Designing a nanobody against an Akkermansia thioredoxin domain-containing protein

How can a binder grip a surface where flexible, positively charged lysines lie among tyrosine rings, small hydrophobic side chains and exposed backbone? This site on a thioredoxin domain-containing protein from Akkermansia poses that problem for a nanobody and its binding loops, CDR1, CDR2 and CDR3. Every structure and binding effect described here is computed, not measured.

The target sequence is: MKKLITLLTVCSLSVLSQAWADVKLPKGTFTTDRLEEALKTAREQKKPVAYLYTNTATTCPLASGASEGFLEAVGRRCVLVYLPVKDGKKSGVSDAVKTALKQGKYYPKLVLTDTDGGRAQCFTYEAYKADSKKTGREIKRQITALSKKQG

The starting nanobody is: QVQLVESGGGLVQAGGSLRLSCAVSGRTSDINFMGWFRQAPGKEREFVATIRWDNGDTLYADSVKGRFTISRDTAKNMVFLQMNSLKIEDTALYYCAVSELFAWQDAGPPGAYDYWGQGTQVTVSS

Predicted structure:
Amino acid sequence: MKKLITLLTVCSLSVLSQAWADVKLPKGTFTTDRLEEALKTAREQKKPVAYLYTNTATTCPLASGASEGFLEAVGRRCVLVYLPVKDGKKSGVSDAVKTALKQGKYYPKLVLTDTDGGRAQCFTYEAYKADSKKTGREIKRQITALSKKQG
Amino acid sequence: QVQLVESGGGLVQAGGSLRLSCAVSGRTSDINFMGWFRQAPGKEREFVATIRWDNGDTLYADSVKGRFTISRDTAKNMVFLQMNSLKIEDTALYYCAVSELFAWQDAGPPGAYDYWGQGTQVTVSS
Repeated sequence: MKKLITLLTVCSLSVLSQAWADVKLPKGTFTTDRLEEALKTAREQKKPVAYLYTNTATTCPLASGASEGFLEAVGRRCVLVYLPVKDGKKSGVSDAVKTALKQGKYYPKLVLTDTDGGRAQCFTYEAYKADSKKTGREIKRQITALSKKQG
Repeated sequence: QVQLVESGGGLVQAGGSLRLSCAVSGRTSDINFMGWFRQAPGKEREFVATIRWDNGDTLYADSVKGRFTISRDTAKNMVFLQMNSLKIEDTALYYCAVSELFAWQDAGPPGAYDYWGQGTQVTVSS
């Protein structure tokens, strides 16, 4: 019961009382078993890497909505890597990204890096929930900054 | 690999106390949650408690809250479960488990835990 109350509190507000469809990842999204390919693609295309840590099967509309908001803010400007909350292997993910993922309590989380996995910055569910428009702008600014620093 | 060894189980009278220990060895740098689960005969494995390794924050099942305390020793890579005010209903095989999760929403279901011990039996008698 307490877990259900906690999930409902995080997902909140019976305003959105219905179960939601799965989060749809864009075509071309890499999984962790293809992480080296993703990093090679990011270097070739001179794009930052975006790691989306989420549960695509969540029934929580706030969690699925935040995931979709992160995806919209990223657009096609990053190479996208999906990190599943459940059953996903994190082998090959850098220590910088793993450290960044420790920010915030809840999923989804978005971690942006340069092509070398450096300058990792986490955007949390909590930040998105507090101000989704500001978080979206900050994501876009960071993508621009990471794109300019590529060598 | 990660190996987990539970100890401290046994037979205890209702109202009594036991302290379970779990030693975690092997490649532990990616572990973020350590927890306890239990399974009574004929029942599904159920969540008991978990602790976030980096800061010591805890989560408990409602059925044990106020009676059980999870704690950790980061220097020895050990997790403990102090069980007080034991009830006959607490009789079960107790498992230690660890997880590489980064989020609390899924820290309760057993499917979120990557490595498991073999369990230690706790039997509470009247």

Numbering runs sequentially along each chain, without an antibody scheme. Each trial alters the template, meaning the best design so far.

What happens when the nanobody takes D54→L and N55→D in CDR2, together with W104→F in CDR3? Predicted affinity rises, and this design becomes the template. Binder F104 keeps the tryptophan's backbone-to-backbone hydrogen bond and packing with target K105, and also lies against target Y106. Binder D55 forms a salt bridge with K105 where the neutral asparagine had no lasting contact, and binder R52 and D57 now rest against that lysine too. Position 54 only grazes target K102 before and after. Both ring fit and charge pairing may help, but no single replacement can take the credit.

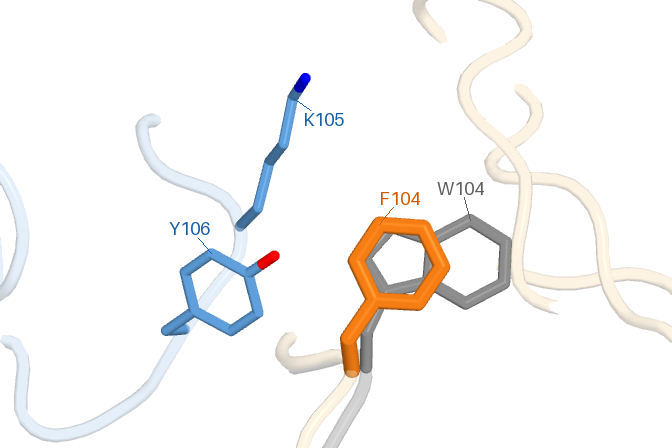
W104→F beside target K105 and Y106, with the old side chain gray, the new one orange and target residues blue. Dashes in these pictures mark polar contacts in a single prediction; only those that persist from model to model count as bonds in the text.

How does F104→Q in CDR3 fare? It ranks worse, so the template stays. Glutamine keeps the backbone bond to target K105 and the contact with target Y106, but stops packing against the lysine. Elsewhere, binder D30 loses its salt bridge to target K98. A flexible, polar amide probably covers this patch less well than a flat ring.

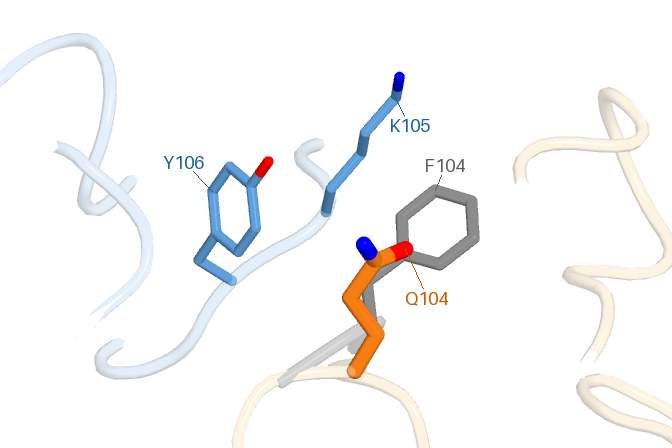
F104→Q with target K105 and Y106.

What does L101→I in the binder's CDR3 do? It brings a predicted gain and is carried forward. Leucine packs against target V85, whereas isoleucine only brushes target V85 and Y53, so the contacts do not explain the gain. Isoleucine branches closer to the backbone and might favor a useful loop shape.

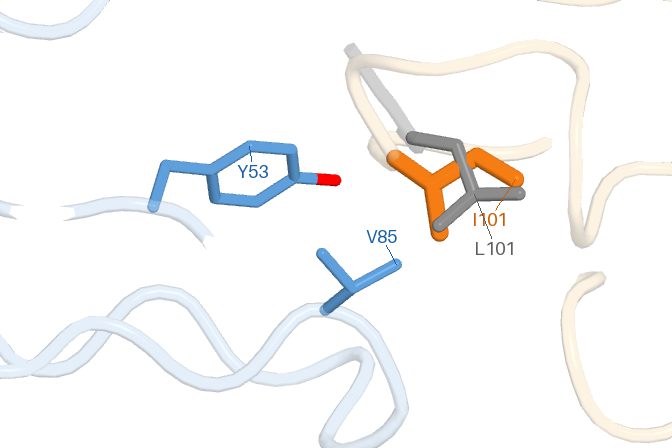
Binder L101→I with target Y53 and V85.

What follows from D114→T in CDR3? Predicted binding is essentially unchanged, and the template keeps D114. The aspartate has no stable target contact, and threonine just grazes target G88. This peripheral position seems to tolerate losing its charge.

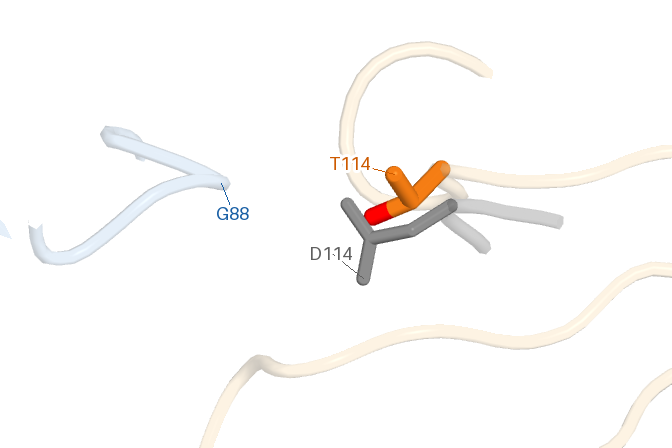
D114→T near target G88.

How does the design respond to P109→Q in CDR3? Predicted affinity rises sharply, and Q109 joins the template. Neither residue makes a lasting contact with the target, so direct interactions offer no explanation. Proline restricts the backbone and lacks an amide hydrogen, and replacing it may let the loop settle more comfortably.

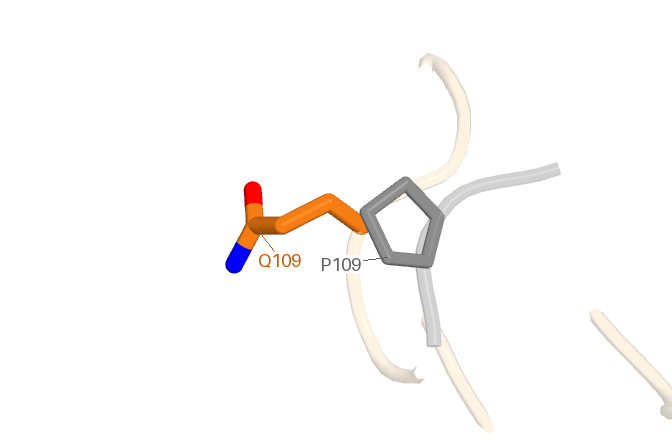
P109→Q, with no target residue near enough to draw.

What comes of combining R52→D in CDR2 with F102→L and D106→E in CDR3? The result is a large predicted loss, and the template stands. Binder R52 hydrogen-bonds to the backbone of target K102 and G104, and aspartate trades those bonds for a salt bridge with target K105. Binder F102 nestles against target Y53, K98, L101 and K102 while its backbone bonds to target Y53 and K109. Leucine only skims Y53 and K109.

Binder E106, in contrast, turns glancing contacts into a hydrogen bond with target N55, a salt bridge with target K86 and packing against target V85 and Y107. The whole nanobody shifts: its R27 pairs with target D95, its D30 comes close to that same negative charge, and its S29 gains a backbone hydrogen bond with target K102. The new interactions apparently cannot make up for those lost at 52 and 102, though the replacements' effects cannot be separated.

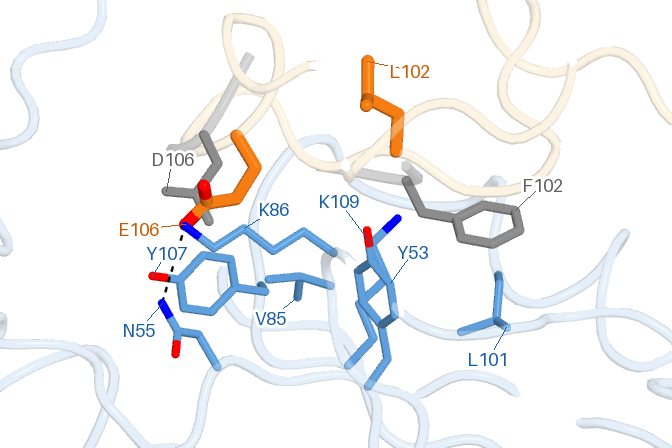
F102→L and D106→E among target Y53, N55, V85, K86, L101, Y107 and K109.

What about D30→S in CDR1, D55→Y in CDR2 and D106→N in CDR3? This variant ranks far worse and is set aside. In the template, binder D30 forms a salt bridge with target K98, D55 lightly touches target K105, and D106 skims target N55, V85, K86 and Y107. The variant cannot be placed reliably on the target, so its contacts are unknown. Removing three negative charges opposite a lysine-rich surface is a plausible cause, as is the tyrosine's bulk.

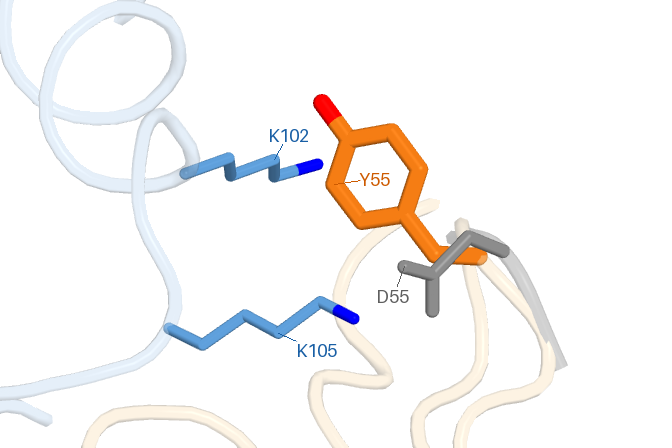
D55→Y near target K102 and K105, with the variant laid onto the template's pose.

Where does F102→Y in CDR3 leave the design? It ranks about the same, and F102 stays. Tyrosine preserves the backbone bonds to target Y53 and K109 and the packing against target Y53, L101 and K102, though not K98. The shared aromatic ring seems to do the work, with no net benefit from the hydroxyl.

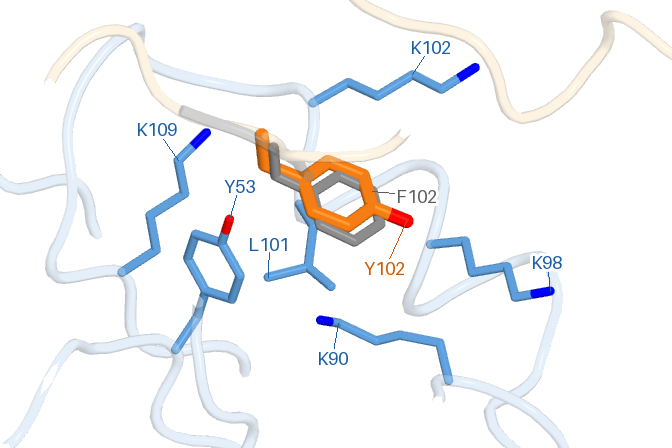
F102→Y among target Y53, K90, K98, L101, K102 and K109.

What is the effect of F104→E in CDR3? Predicted affinity falls steeply, and the template keeps F104. Glutamate retains the backbone bond to target K105 and the packing against target K105 and Y106, so the local contacts do not explain the drop. As with glutamine, binder D30 loses its salt bridge to target K98. Partly burying a carboxylate may be costly here, since it forms no salt bridge despite the neighboring lysine.

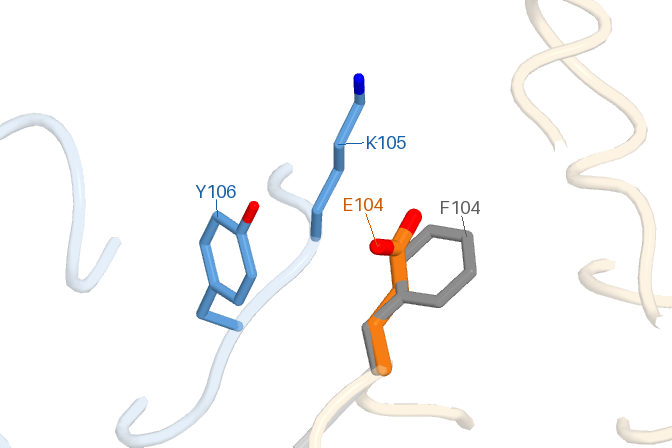
F104→E with target K105 and Y106.

How does Y115→E at the end of CDR3 compare? Predicted affinity holds roughly level, and the replacement is not kept. Tyrosine makes only a faint contact with target K89, and glutamate makes no persistent one. Neither side chain appears placed to contribute much.

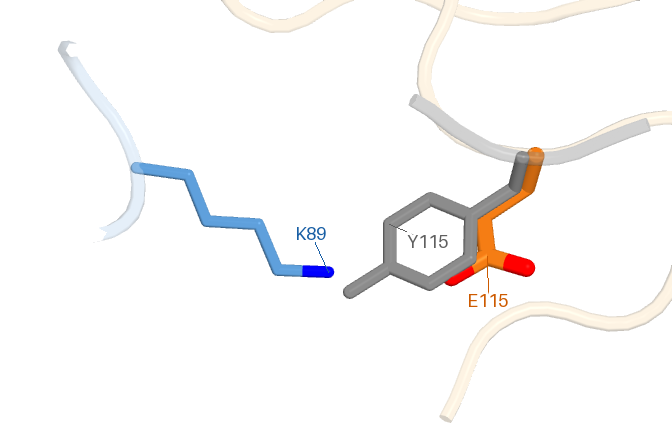
Y115→E near target K89.

What happens with S29→P in CDR1? There is no clear predicted gain or loss, so S29 remains. The serine's light touch on target K102 disappears with proline, which suggests that this contact matters little and that the loop tolerates a stiffer backbone here.

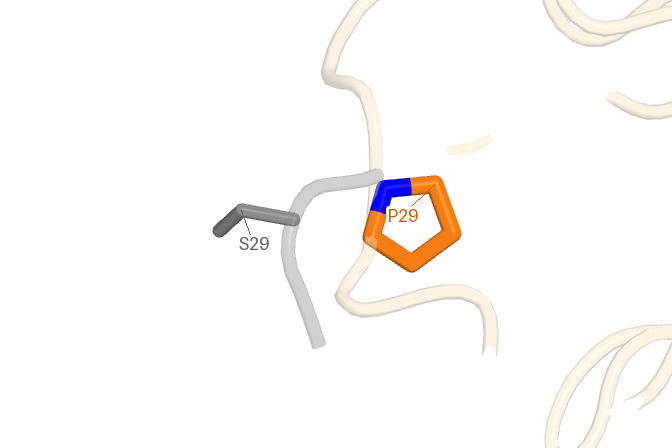
S29→P, with the old binder laid onto the new pose and no target residue near enough to draw.

What does R52→K in CDR2 bring? Predicted binding is greatly reduced, and the template keeps arginine. Lysine still hydrogen-bonds to the backbone of target K102 and G104. However, it no longer lies against target K105, as arginine does despite their like charges. This suggests that arginine's broad, flat guanidinium group provides a fit that positive charge and hydrogen bonding alone cannot.

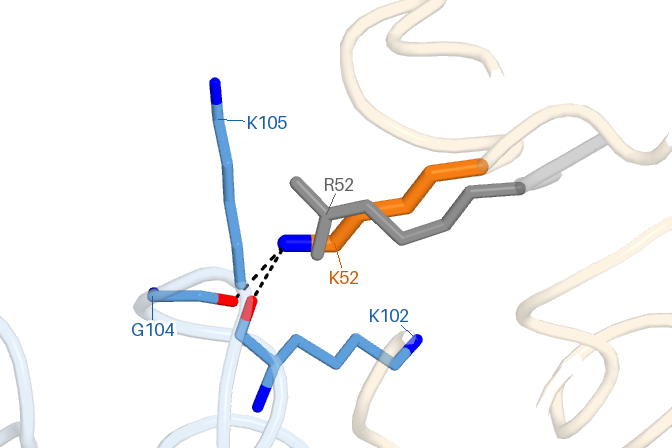
R52→K with target K102, G104 and K105.

How does T58→A in CDR2 turn out? The ranking hardly moves, and the template is retained. Neither residue has a lasting target contact, so trimming the side chain presumably takes nothing from the interface.

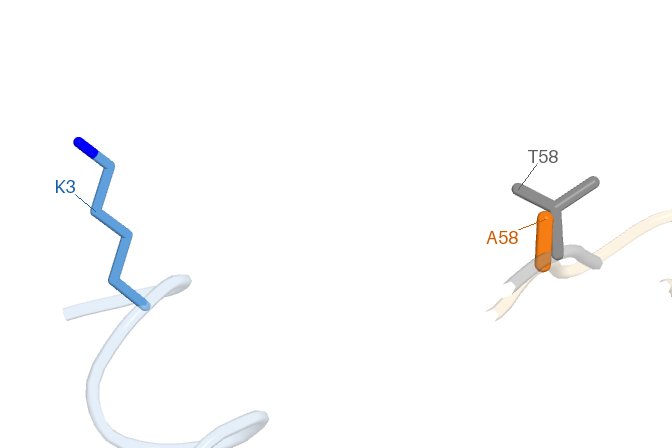
T58→A with target K3.

What results from L54→F and L59→I in CDR2, together with D106→Y in CDR3? The variant is predicted to bind worse and is dropped. Binder F54 packs against target K102, which leucine only grazes, while position 59 stays out of steady contact. Binder Y106 engages more than the aspartate does, hydrogen-bonding to target N55 and Y107 and resting against target V85, K86 and Y107. Yet binder R52 loses its bond to the backbone of target K102 and its packing against target K105, and now sits near the like charge of target K109. The added rings may make their contacts at the arginine's expense, though no one replacement can be blamed.

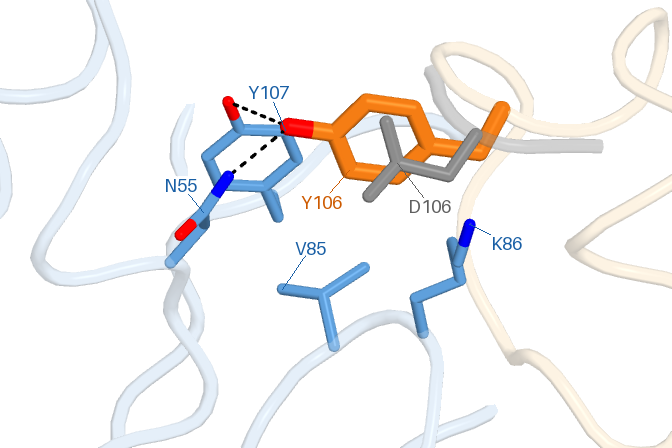
D106→Y with target N55, V85, K86 and Y107.

What does I101→T in CDR3 do? Predicted affinity falls, so I101 stays. Threonine gains a hydrogen bond to target Y53 but gives up isoleucine's light contact with target V85. Both residues branch near the backbone, so branching alone seems insufficient. Taken with the leucine result, this points to a preference for both isoleucine's shape and its nonpolar character.

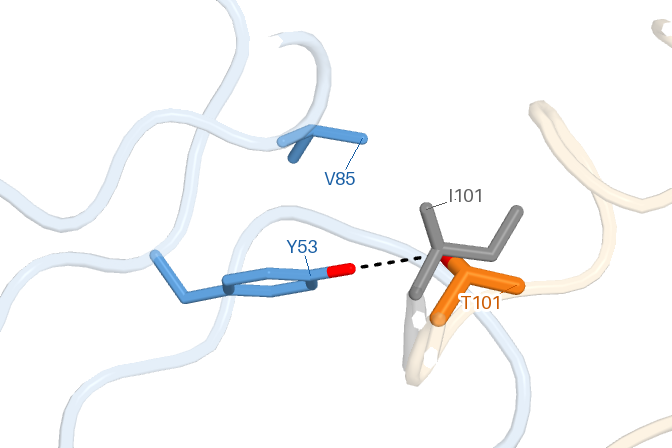
I101→T with target Y53 and V85.

How do I101→L, F104→L and G111→D, all in CDR3, fare together? They rank far worse, and none is adopted. Binder L101 again packs against target V85. Binder L104 keeps the backbone bond to target K105 and the packing against target K105 and Y106, while D111 brushes target K86 where glycine had no stable contact. Binder R52 stops resting against K105. Undoing the favorable isoleucine replacement probably explains some of the loss, and giving up the ring at 104 or glycine's flexibility at 111 may add to it.

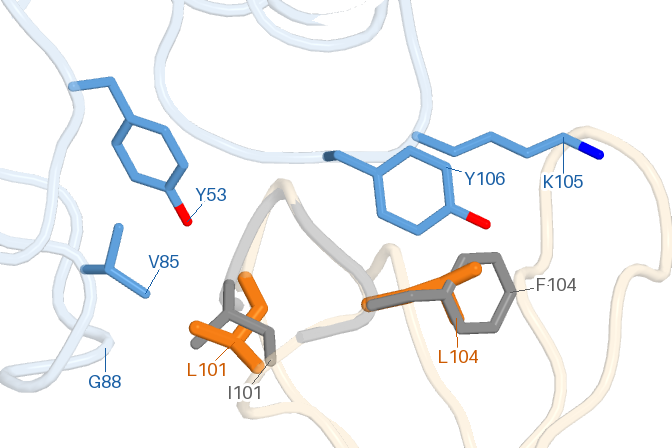
F104→L and I101→L with target Y53, V85, G88, K105 and Y106.

The best design overall carries D54→L, N55→D, L101→I, W104→F and P109→Q. It ranks far better than the starting nanobody, and its interface is predicted with confidence.

Its sequence is: QVQLVESGGGLVQAGGSLRLSCAVSGRTSDINFMGWFRQAPGKEREFVATIRWLDGDTLYADSVKGRFTISRDTAKNMVFLQMNSLKIEDTALYYCAVSEIFAFQDAGQPGAYDYWGQGTQVTVSS

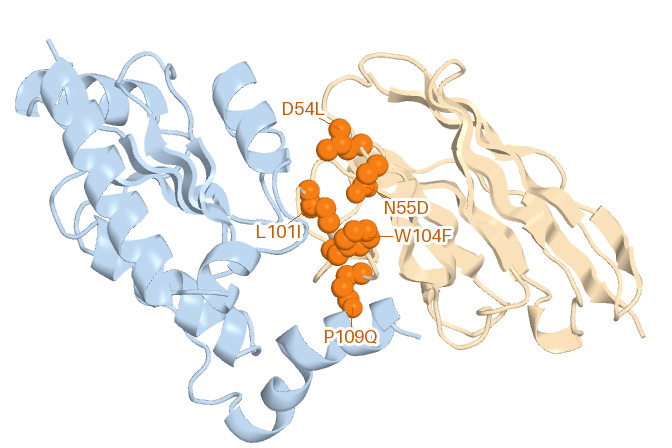
The final complex, with the target pale blue, the binder pale orange and side chains that differ from the start as orange spheres.

What, then, does this target want from a binder? The predictions favor a CDR3 core at positions 102 to 105 that combines packing with backbone hydrogen bonds. Binder 102 suits phenylalanine or tyrosine, set against target Y53, L101 and K102. Binder A103 and Q105 lie against target Y106 and Y107, with Q105 also bonding to the backbone of Y107. At binder 104, phenylalanine covering target K105 and Y106 is favored over glutamine and especially glutamate.

Around that core, the predictions favor arginine at binder 52, where even lysine is a poor substitute. Acidic side chains complete the modelled interface, with binder D30 pairing with target K98 and binder D57 with target K105. Isoleucine at binder 101 and glutamine in place of proline at 109 are favored despite little or no contact, perhaps through loop shape.

The predictions argue against threonine at binder 101, against stripping several acidic residues at once, and against adding contacts at the rim when R52 or F102 loses its hold in the process.